# A nanobody against a bacterial 4-fold beta flower domain-containing protein

A phenylalanine in a loop of the target lay among side chains from the nanobody's CDR1, CDR3 and framework. The target was a bacterial 4-fold beta flower domain-containing protein, possibly one domain of it. Every structure and binding outcome described here came from computation, not from experiment.

Target sequence: METILYNKKGEPVAYLTSDFRETIYLWEGVPVGYMHEGEHVYGINGRHLGWFKDDIFYNNEGERIGFTFSTCPVSVAKRPAKGNKSFADEPRPRWSVPPSPNFGFKIAEGELSDLLKEGLVSRQKKYPGKEEPHEKKS

Starting nanobody: QVQLQESGGGLVQAGGSLRLSCAASGNINSNWNFGWYRQAPGKEREFVAGIDWKGTYYADSVKGRFTISRDNAKNTVYLQMNSLKPEDTAVYYCAALHSSSTTEYWGQGTQVTVSS

A model of the two together, with the target as the first chain:
Amino acid sequence: METILYNKKGEPVAYLTSDFRETIYLWEGVPVGYMHEGEHVYGINGRHLGWFKDDIFYNNEGERIGFTFSTCPVSVAKRPAKGNKSFADEPRPRWSVPPSPNFGFKIAEGELSDLLKEGLVSRQKKYPGKEEPHEKKS
Amino acid sequence: QVQLQESGGGLVQAGGSLRLSCAASGNINSNWNFGWYRQAPGKEREFVAGIDWKGTYYADSVKGRFTISRDNAKNTVYLQMNSLKPEDTAVYYCAALHSSSTTEYWGQGTQVTVSS
């Protein structure tokens, strides 16, 4: 059983599994995060990504960025076939929970997929200024 | 622990205006946030407008035509709807939450019908 996460345009972007881990996958099957203590969303990298409460994913500013079918602000799109699930790395130690934001009705200007991708474990920050060289060293 | 009652709906010709009211029980203050939603027959409910301590927010389909406002002294939130179109025909719902919570309180809705 899975909970589908839609963006503000009604497109399926990710899904939350109902297993013990409560892992969040992008639609193409890449694990990006997980639920902790019923409402916190953490990235696999340990960063706090936001709050999933009452079927709405709020970013850390308290803005609505992800939705379920029942809460989506627009009609949802037809769901394409999901990609194959990739293996999930062990989650890194969790960062401190940020202060609880004020919650409201504002829909975030940012994209749900971009926020979720912030939960990926990365080796090195990419520096612009090469093809791909480091930005400030090129 | 807020009860919401919408009023002001009705029948109006395209190009006309209506003002919806949402009366809230209890005292509302800057810690309470409000939204308007609508649901047309056979369609899913959609966001229309919101108001919080930082400002107001609108769905693209209503920007420039609808204005949300609040009067804390009267415990009332308003939706001024101008340049109405048949596509605006729906039941309009008021919603509220306290800024420290995500539990939403909903009114029962008021019907708006825009004839061509």

Residues were numbered sequentially along each chain, not by an antibody scheme. The phenylalanine was target F105, and binder N33, Y37, A95 and L97 rested against it. Nearby, target R64 formed a hydrogen bond with binder Y37 and a salt bridge with binder E104, while binder F47 lay against target P73 and I107. Each candidate carried one change to the current lead, the best design up to that point, beginning with the starting nanobody.

## G to P at position 35

Binder G35, in CDR1, only grazed target F105. With proline there, the candidate scored far below the current lead and had no reliable bound position. Proline adds bulk, restricts the backbone and removes an amide hydrogen, any of which may have disturbed this spot.

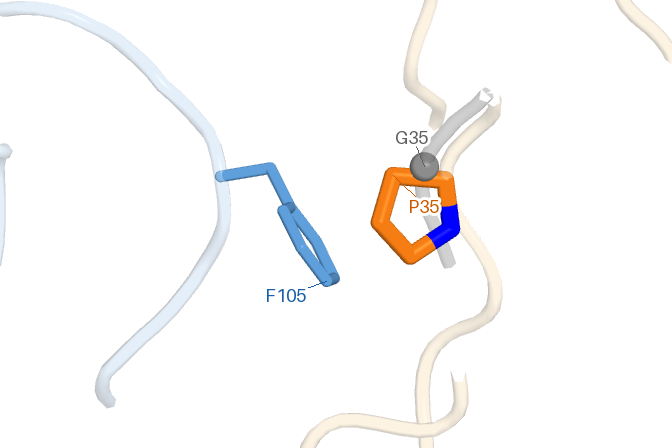
G to P at position 35, overlaid on the earlier design's pose, with the old residue in gray, the new one in orange and target F105 in blue. Each close-up shows one of several predicted models, with close polar atoms joined by dashes; the description keeps to bonds found in a majority of the models.

## T to E at position 102

In CDR3, binder T102 lay against target K53, Y58 and F103 and hydrogen-bonded to D54. The calculation strongly disfavored glutamate and could not place the binder with confidence. The longer side chain probably fitted poorly, and its negative charge may have been repelled by target D54.

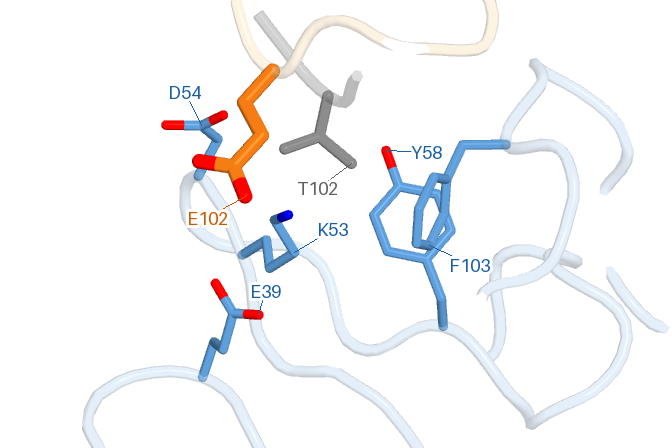
T to E at position 102, overlaid on the earlier pose, with target E39, K53, D54, Y58 and F103.

## G to V at position 35

Valine replaced binder G35, at the edge of target F105. This candidate came out far behind in the prediction, without a dependable docking arrangement. Valine keeps the amide hydrogen that proline lacks, so bulk seemed the likelier shared cause.

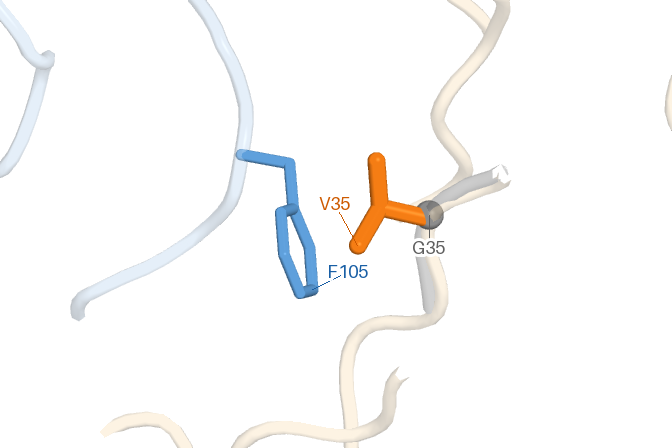
G to V at position 35, overlaid on the earlier pose, beside target F105.

## F to A at position 34

Binder F34, in CDR1, made only glancing contact with target F105. The alanine candidate was predicted to bind much worse, and no convincing complex emerged. So slight a contact did not explain the result; the ring may instead have supported the nanobody's own fold.

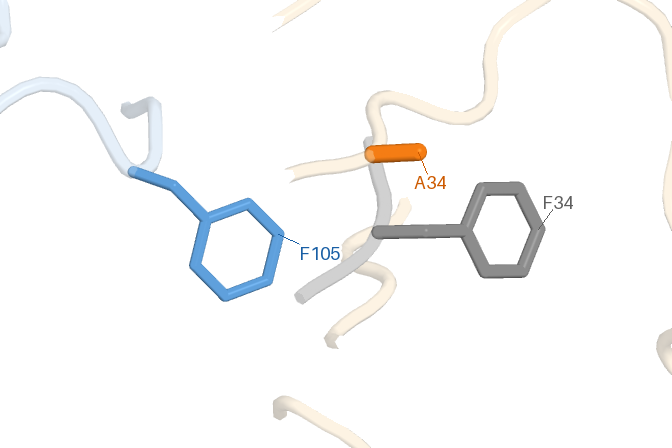
F to A at position 34, with target F105.

## L to K at position 97

Binder L97, in CDR3, covered target F103, G104 and F105. Lysine left the candidate scoring far below the current lead, with its placement uncertain. A charged amine is costly to remove from water, and this largely nonpolar patch probably offered little compensation.

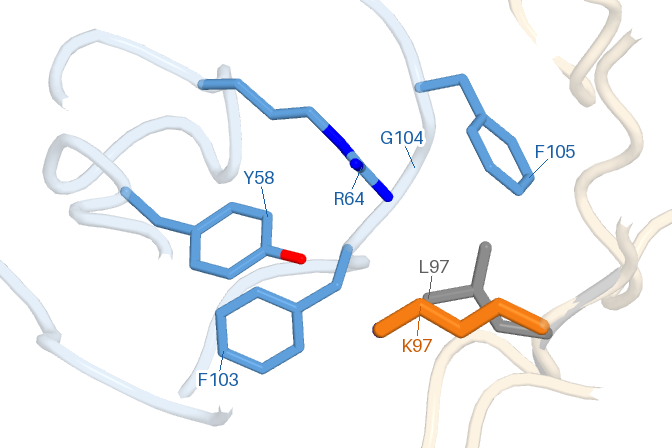
L to K at position 97, overlaid on the earlier pose, with target Y58, R64, F103, G104 and F105.

## T to H at position 102

Histidine replaced binder T102, the hydrogen-bond partner of target D54 and neighbor of K53, Y58 and F103. The change was heavily disfavored by the calculation, which found no trustworthy pose. Since both glutamate and histidine fared badly, size or shape probably mattered beyond charge alone.

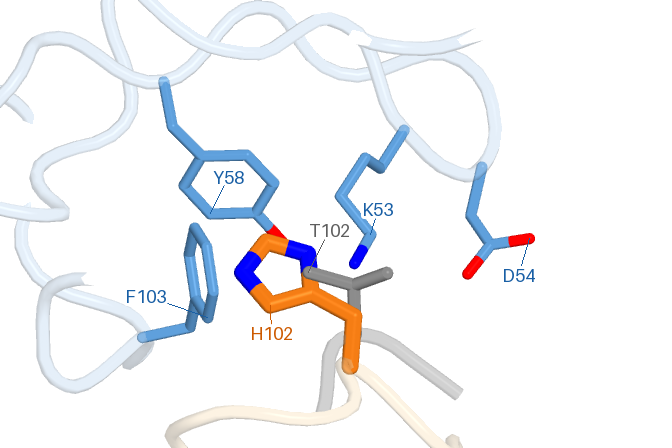
T to H at position 102, overlaid on the earlier pose, with target K53, D54, Y58 and F103.

## S to G at position 99

Binder S99, in CDR3, touched target N102 and shared a backbone-to-backbone hydrogen bond with target F103. The glycine candidate scored above the starting design and became the current lead.

G99 kept the backbone bond, which needs no side chain, but gave up the N102 contact. Binder N33 gained a hydrogen bond to target N102 and stopped touching F105, while binder L97 lost contact with target G104. Removing the serine side chain may have given N33 better access to its new partner.

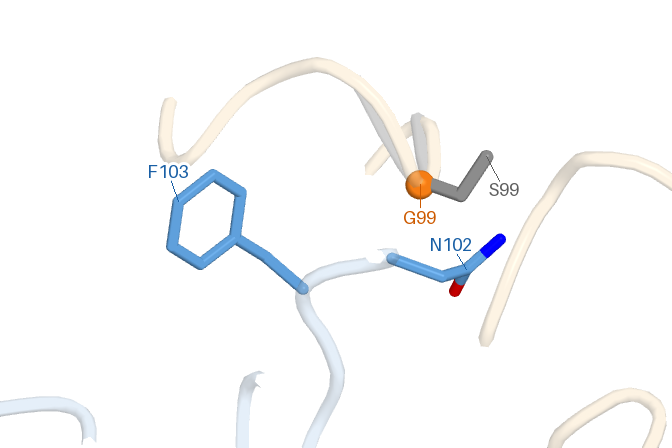
S to G at position 99, with target N102 and F103.

## D to N at position 52

Binder D52, in CDR2, had no consistent contact with the target. Asparagine, similar in shape but neutral, came out far behind the current lead in the prediction.

N52 had no stable target partner either. Elsewhere, binder F47 lost its backbone bond to target P73 and its contact with I107, while binder E44 gained packing on target V74 and hydrogen bonding to S75. These distant effects suggested a shift in the binder's seating, although the contacts did not reveal why.

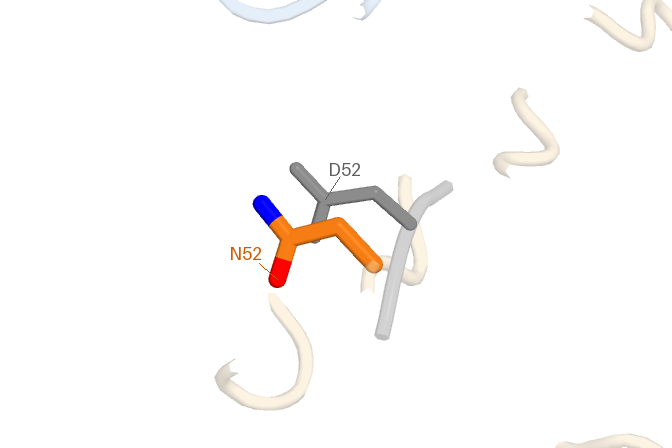
D to N at position 52, with no target residue near enough to be drawn.

## W to L at position 53

The large ring of binder W53, in CDR2, rested on target N102. Leucine was favored by the calculation, and this candidate, carrying G99 and L53, became the current lead. L53 made no persistent target contact, so the contacts left the gain unexplained.

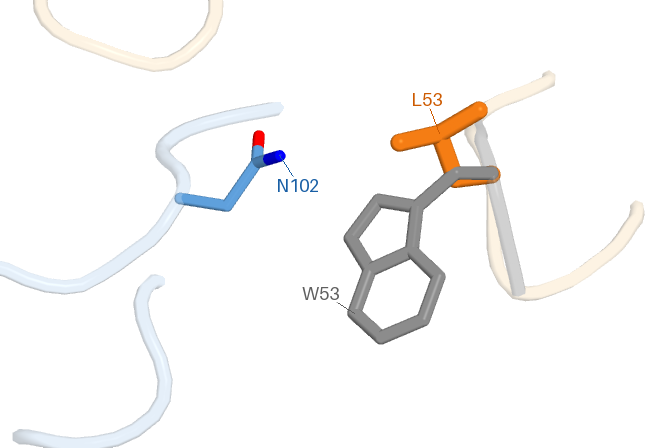
W to L at position 53, with target N102.

## Y to S at position 57

Binder Y57, also in CDR2, lay against target K106. With serine, the candidate was predicted to bind better, and S57 joined G99 and L53 in the current lead.

S57 still touched target K106 and added a hydrogen bond to the backbone of I107. Binder L53 now reached target N102, and binder E104 met target F105. The shorter side chain probably set its hydroxyl at a suitable distance from the target backbone and allowed a closer approach.

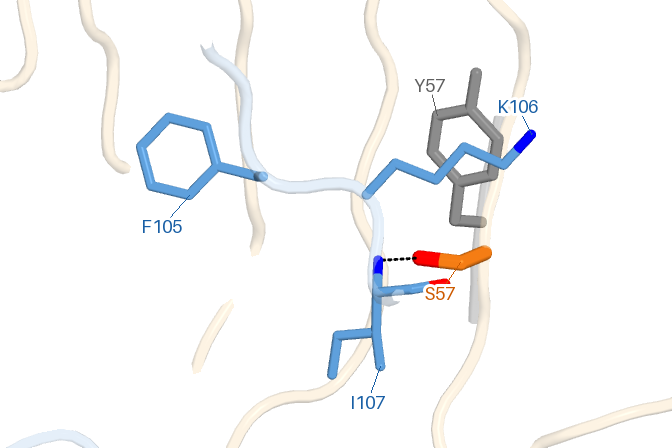
Y to S at position 57, with target F105, K106 and I107.

## A to L at position 95

The methyl group of binder A95, in CDR3, sat against target F105. Enlarging it to leucine put the candidate far behind in the prediction.

L95 still touched target F105, but that ring lost binder Y37 and met binder N33 and F47 instead. F47 lost its backbone bond to target P73 and its contact with I107, and binder K54 picked up target E63. The extra bulk probably displaced F105 and unsettled the adjoining framework contacts.

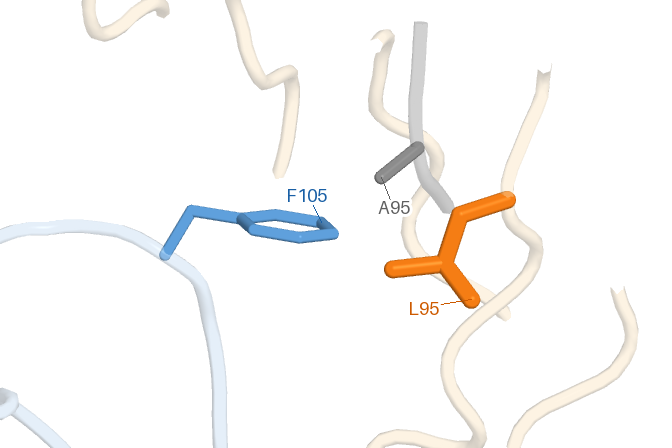
A to L at position 95, with target F105.

## S to A at position 57

Binder S57 touched target K106 and hydrogen-bonded to the I107 backbone. The alanine candidate scored below the current lead. A57 kept the packing but lost the bond. Because alanine is serine without the hydroxyl, this comparison suggested that the hydrogen bond contributed something beyond small size.

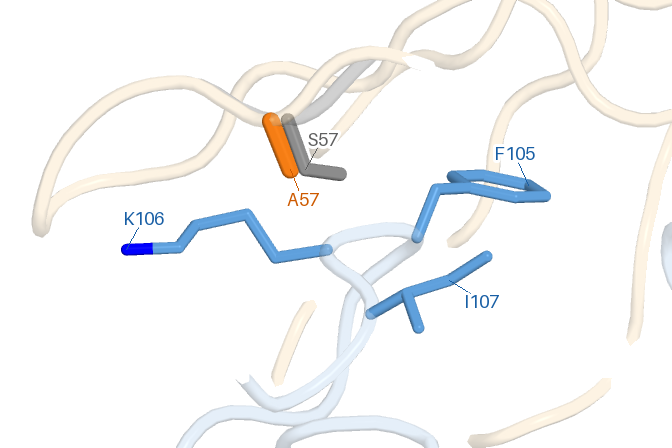
S to A at position 57, with target F105, K106 and I107.

## T to Y at position 56

In CDR2, binder T56 only brushed target K106. Tyrosine scored about level with the current lead and was not carried forward. Y56 remained just as marginal a contact, so its ring probably lay mostly outside the interface.

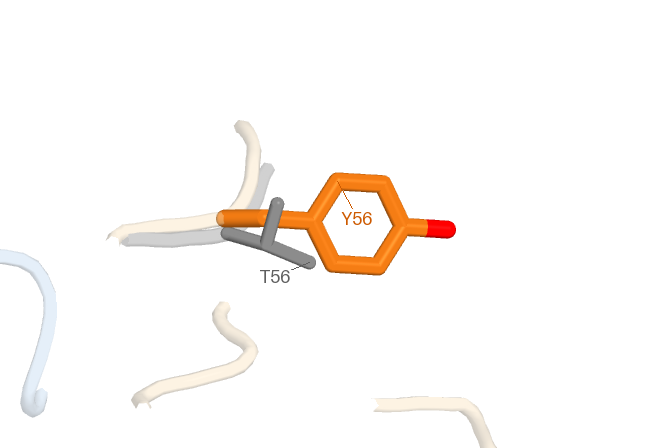
T to Y at position 56, with no target residue close enough to appear.

## K to H at position 54

Binder K54, in CDR2, hydrogen-bonded to the backbone of target E61. The prediction placed histidine roughly even with the current lead, which kept its lysine. H54 lacked the bond and only skimmed target E61, N102 and K106. The bond may have been worth little, as is common where water competes for polar groups.

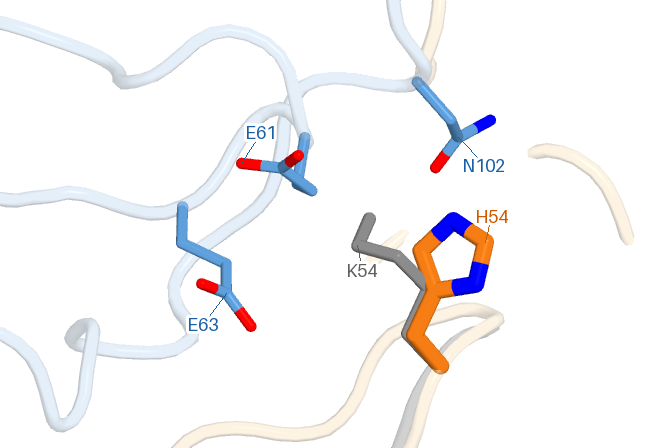
K to H at position 54, with target E61, E63 and N102.

## G to A at position 35

Alanine added a single methyl group to binder G35, which had scarcely reached target F105. The candidate was predicted to bind worse than the current lead.

A35 did pack against F105, but binder L53 lost contact with target N102. The penalty was milder than those of proline and valine on the starting design. Together, the results suggested a space too tight to take even a methyl group comfortably.

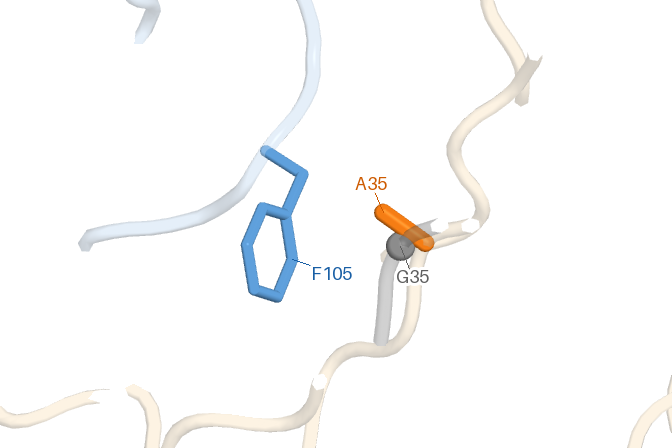
G to A at position 35, with target F105.

## N to V at position 33

Binder N33, in CDR1, hydrogen-bonded to target N102 and the F103 backbone while resting on G104. The calculation strongly disfavored valine.

V33 touched only target F105, and binder L97 lost contact with target F103. Valine's side chain cannot form hydrogen bonds, and its new nonpolar contact apparently did not make up for those of the amide.

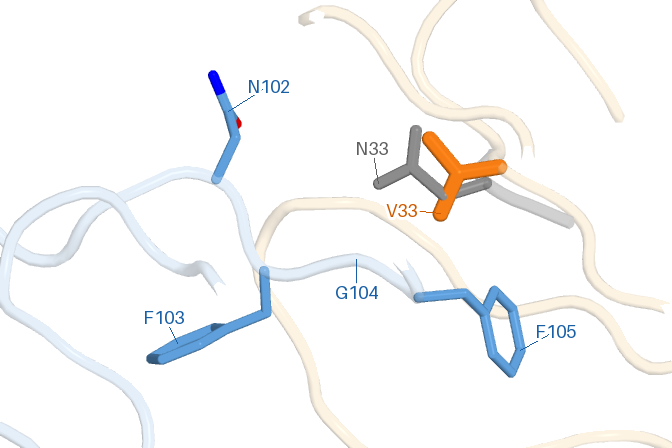
N to V at position 33, with target N102, F103, G104 and F105.

## The final design and what the target wanted

The best design combined S to G at position 99, W to L at position 53 and Y to S at position 57. It scored far above the starting nanobody, and its interface was predicted with confidence.

Final nanobody: QVQLQESGGGLVQAGGSLRLSCAASGNINSNWNFGWYRQAPGKEREFVAGIDLKGTSYADSVKGRFTISRDNAKNTVYLQMNSLKPEDTAVYYCAALHGSSTTEYWGQGTQVTVSS

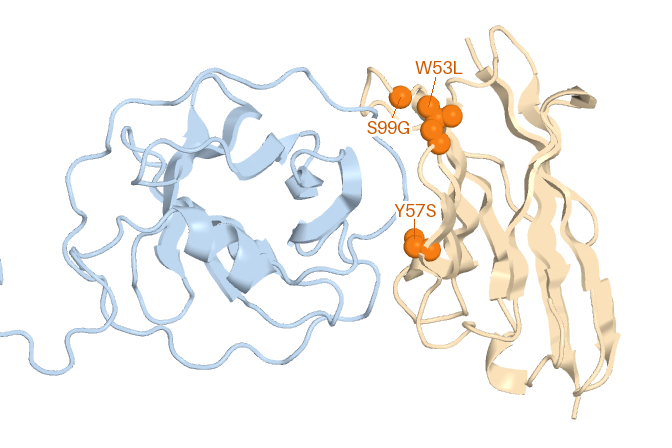
The whole final complex, with the target in pale blue, the binder in pale orange and the side chains that differ from the start as orange spheres.

The predictions favored a binder that fitted closely along the target loop from N102 to I107 and left room for F105. That meant small residues at binder G35 and A95, bordered by aromatic Y37 and nonpolar L97. They also favored hydrogen bonds to the loop's backbone, through an amide side chain at binder position 33, a short hydroxyl at 57 and the main chain of glycine at 99.

Around this core, compact binder T102 paired with target D54, binder Y37 and acidic E104 held target R64, and binder F47 covered target P73 and I107. Leucine was preferred to tryptophan at binder position 53, and aspartate to asparagine at 52, where it finally lay against target G104 and K106. Binder positions 54 and 56 each tolerated the one change tried.

The calculations argued against adding bulk at binder positions 35, 95 and 102, placing lysine at 97, removing the ring at 34, neutralizing 52, or stripping the hydrogen-bonding groups from 33 and 57.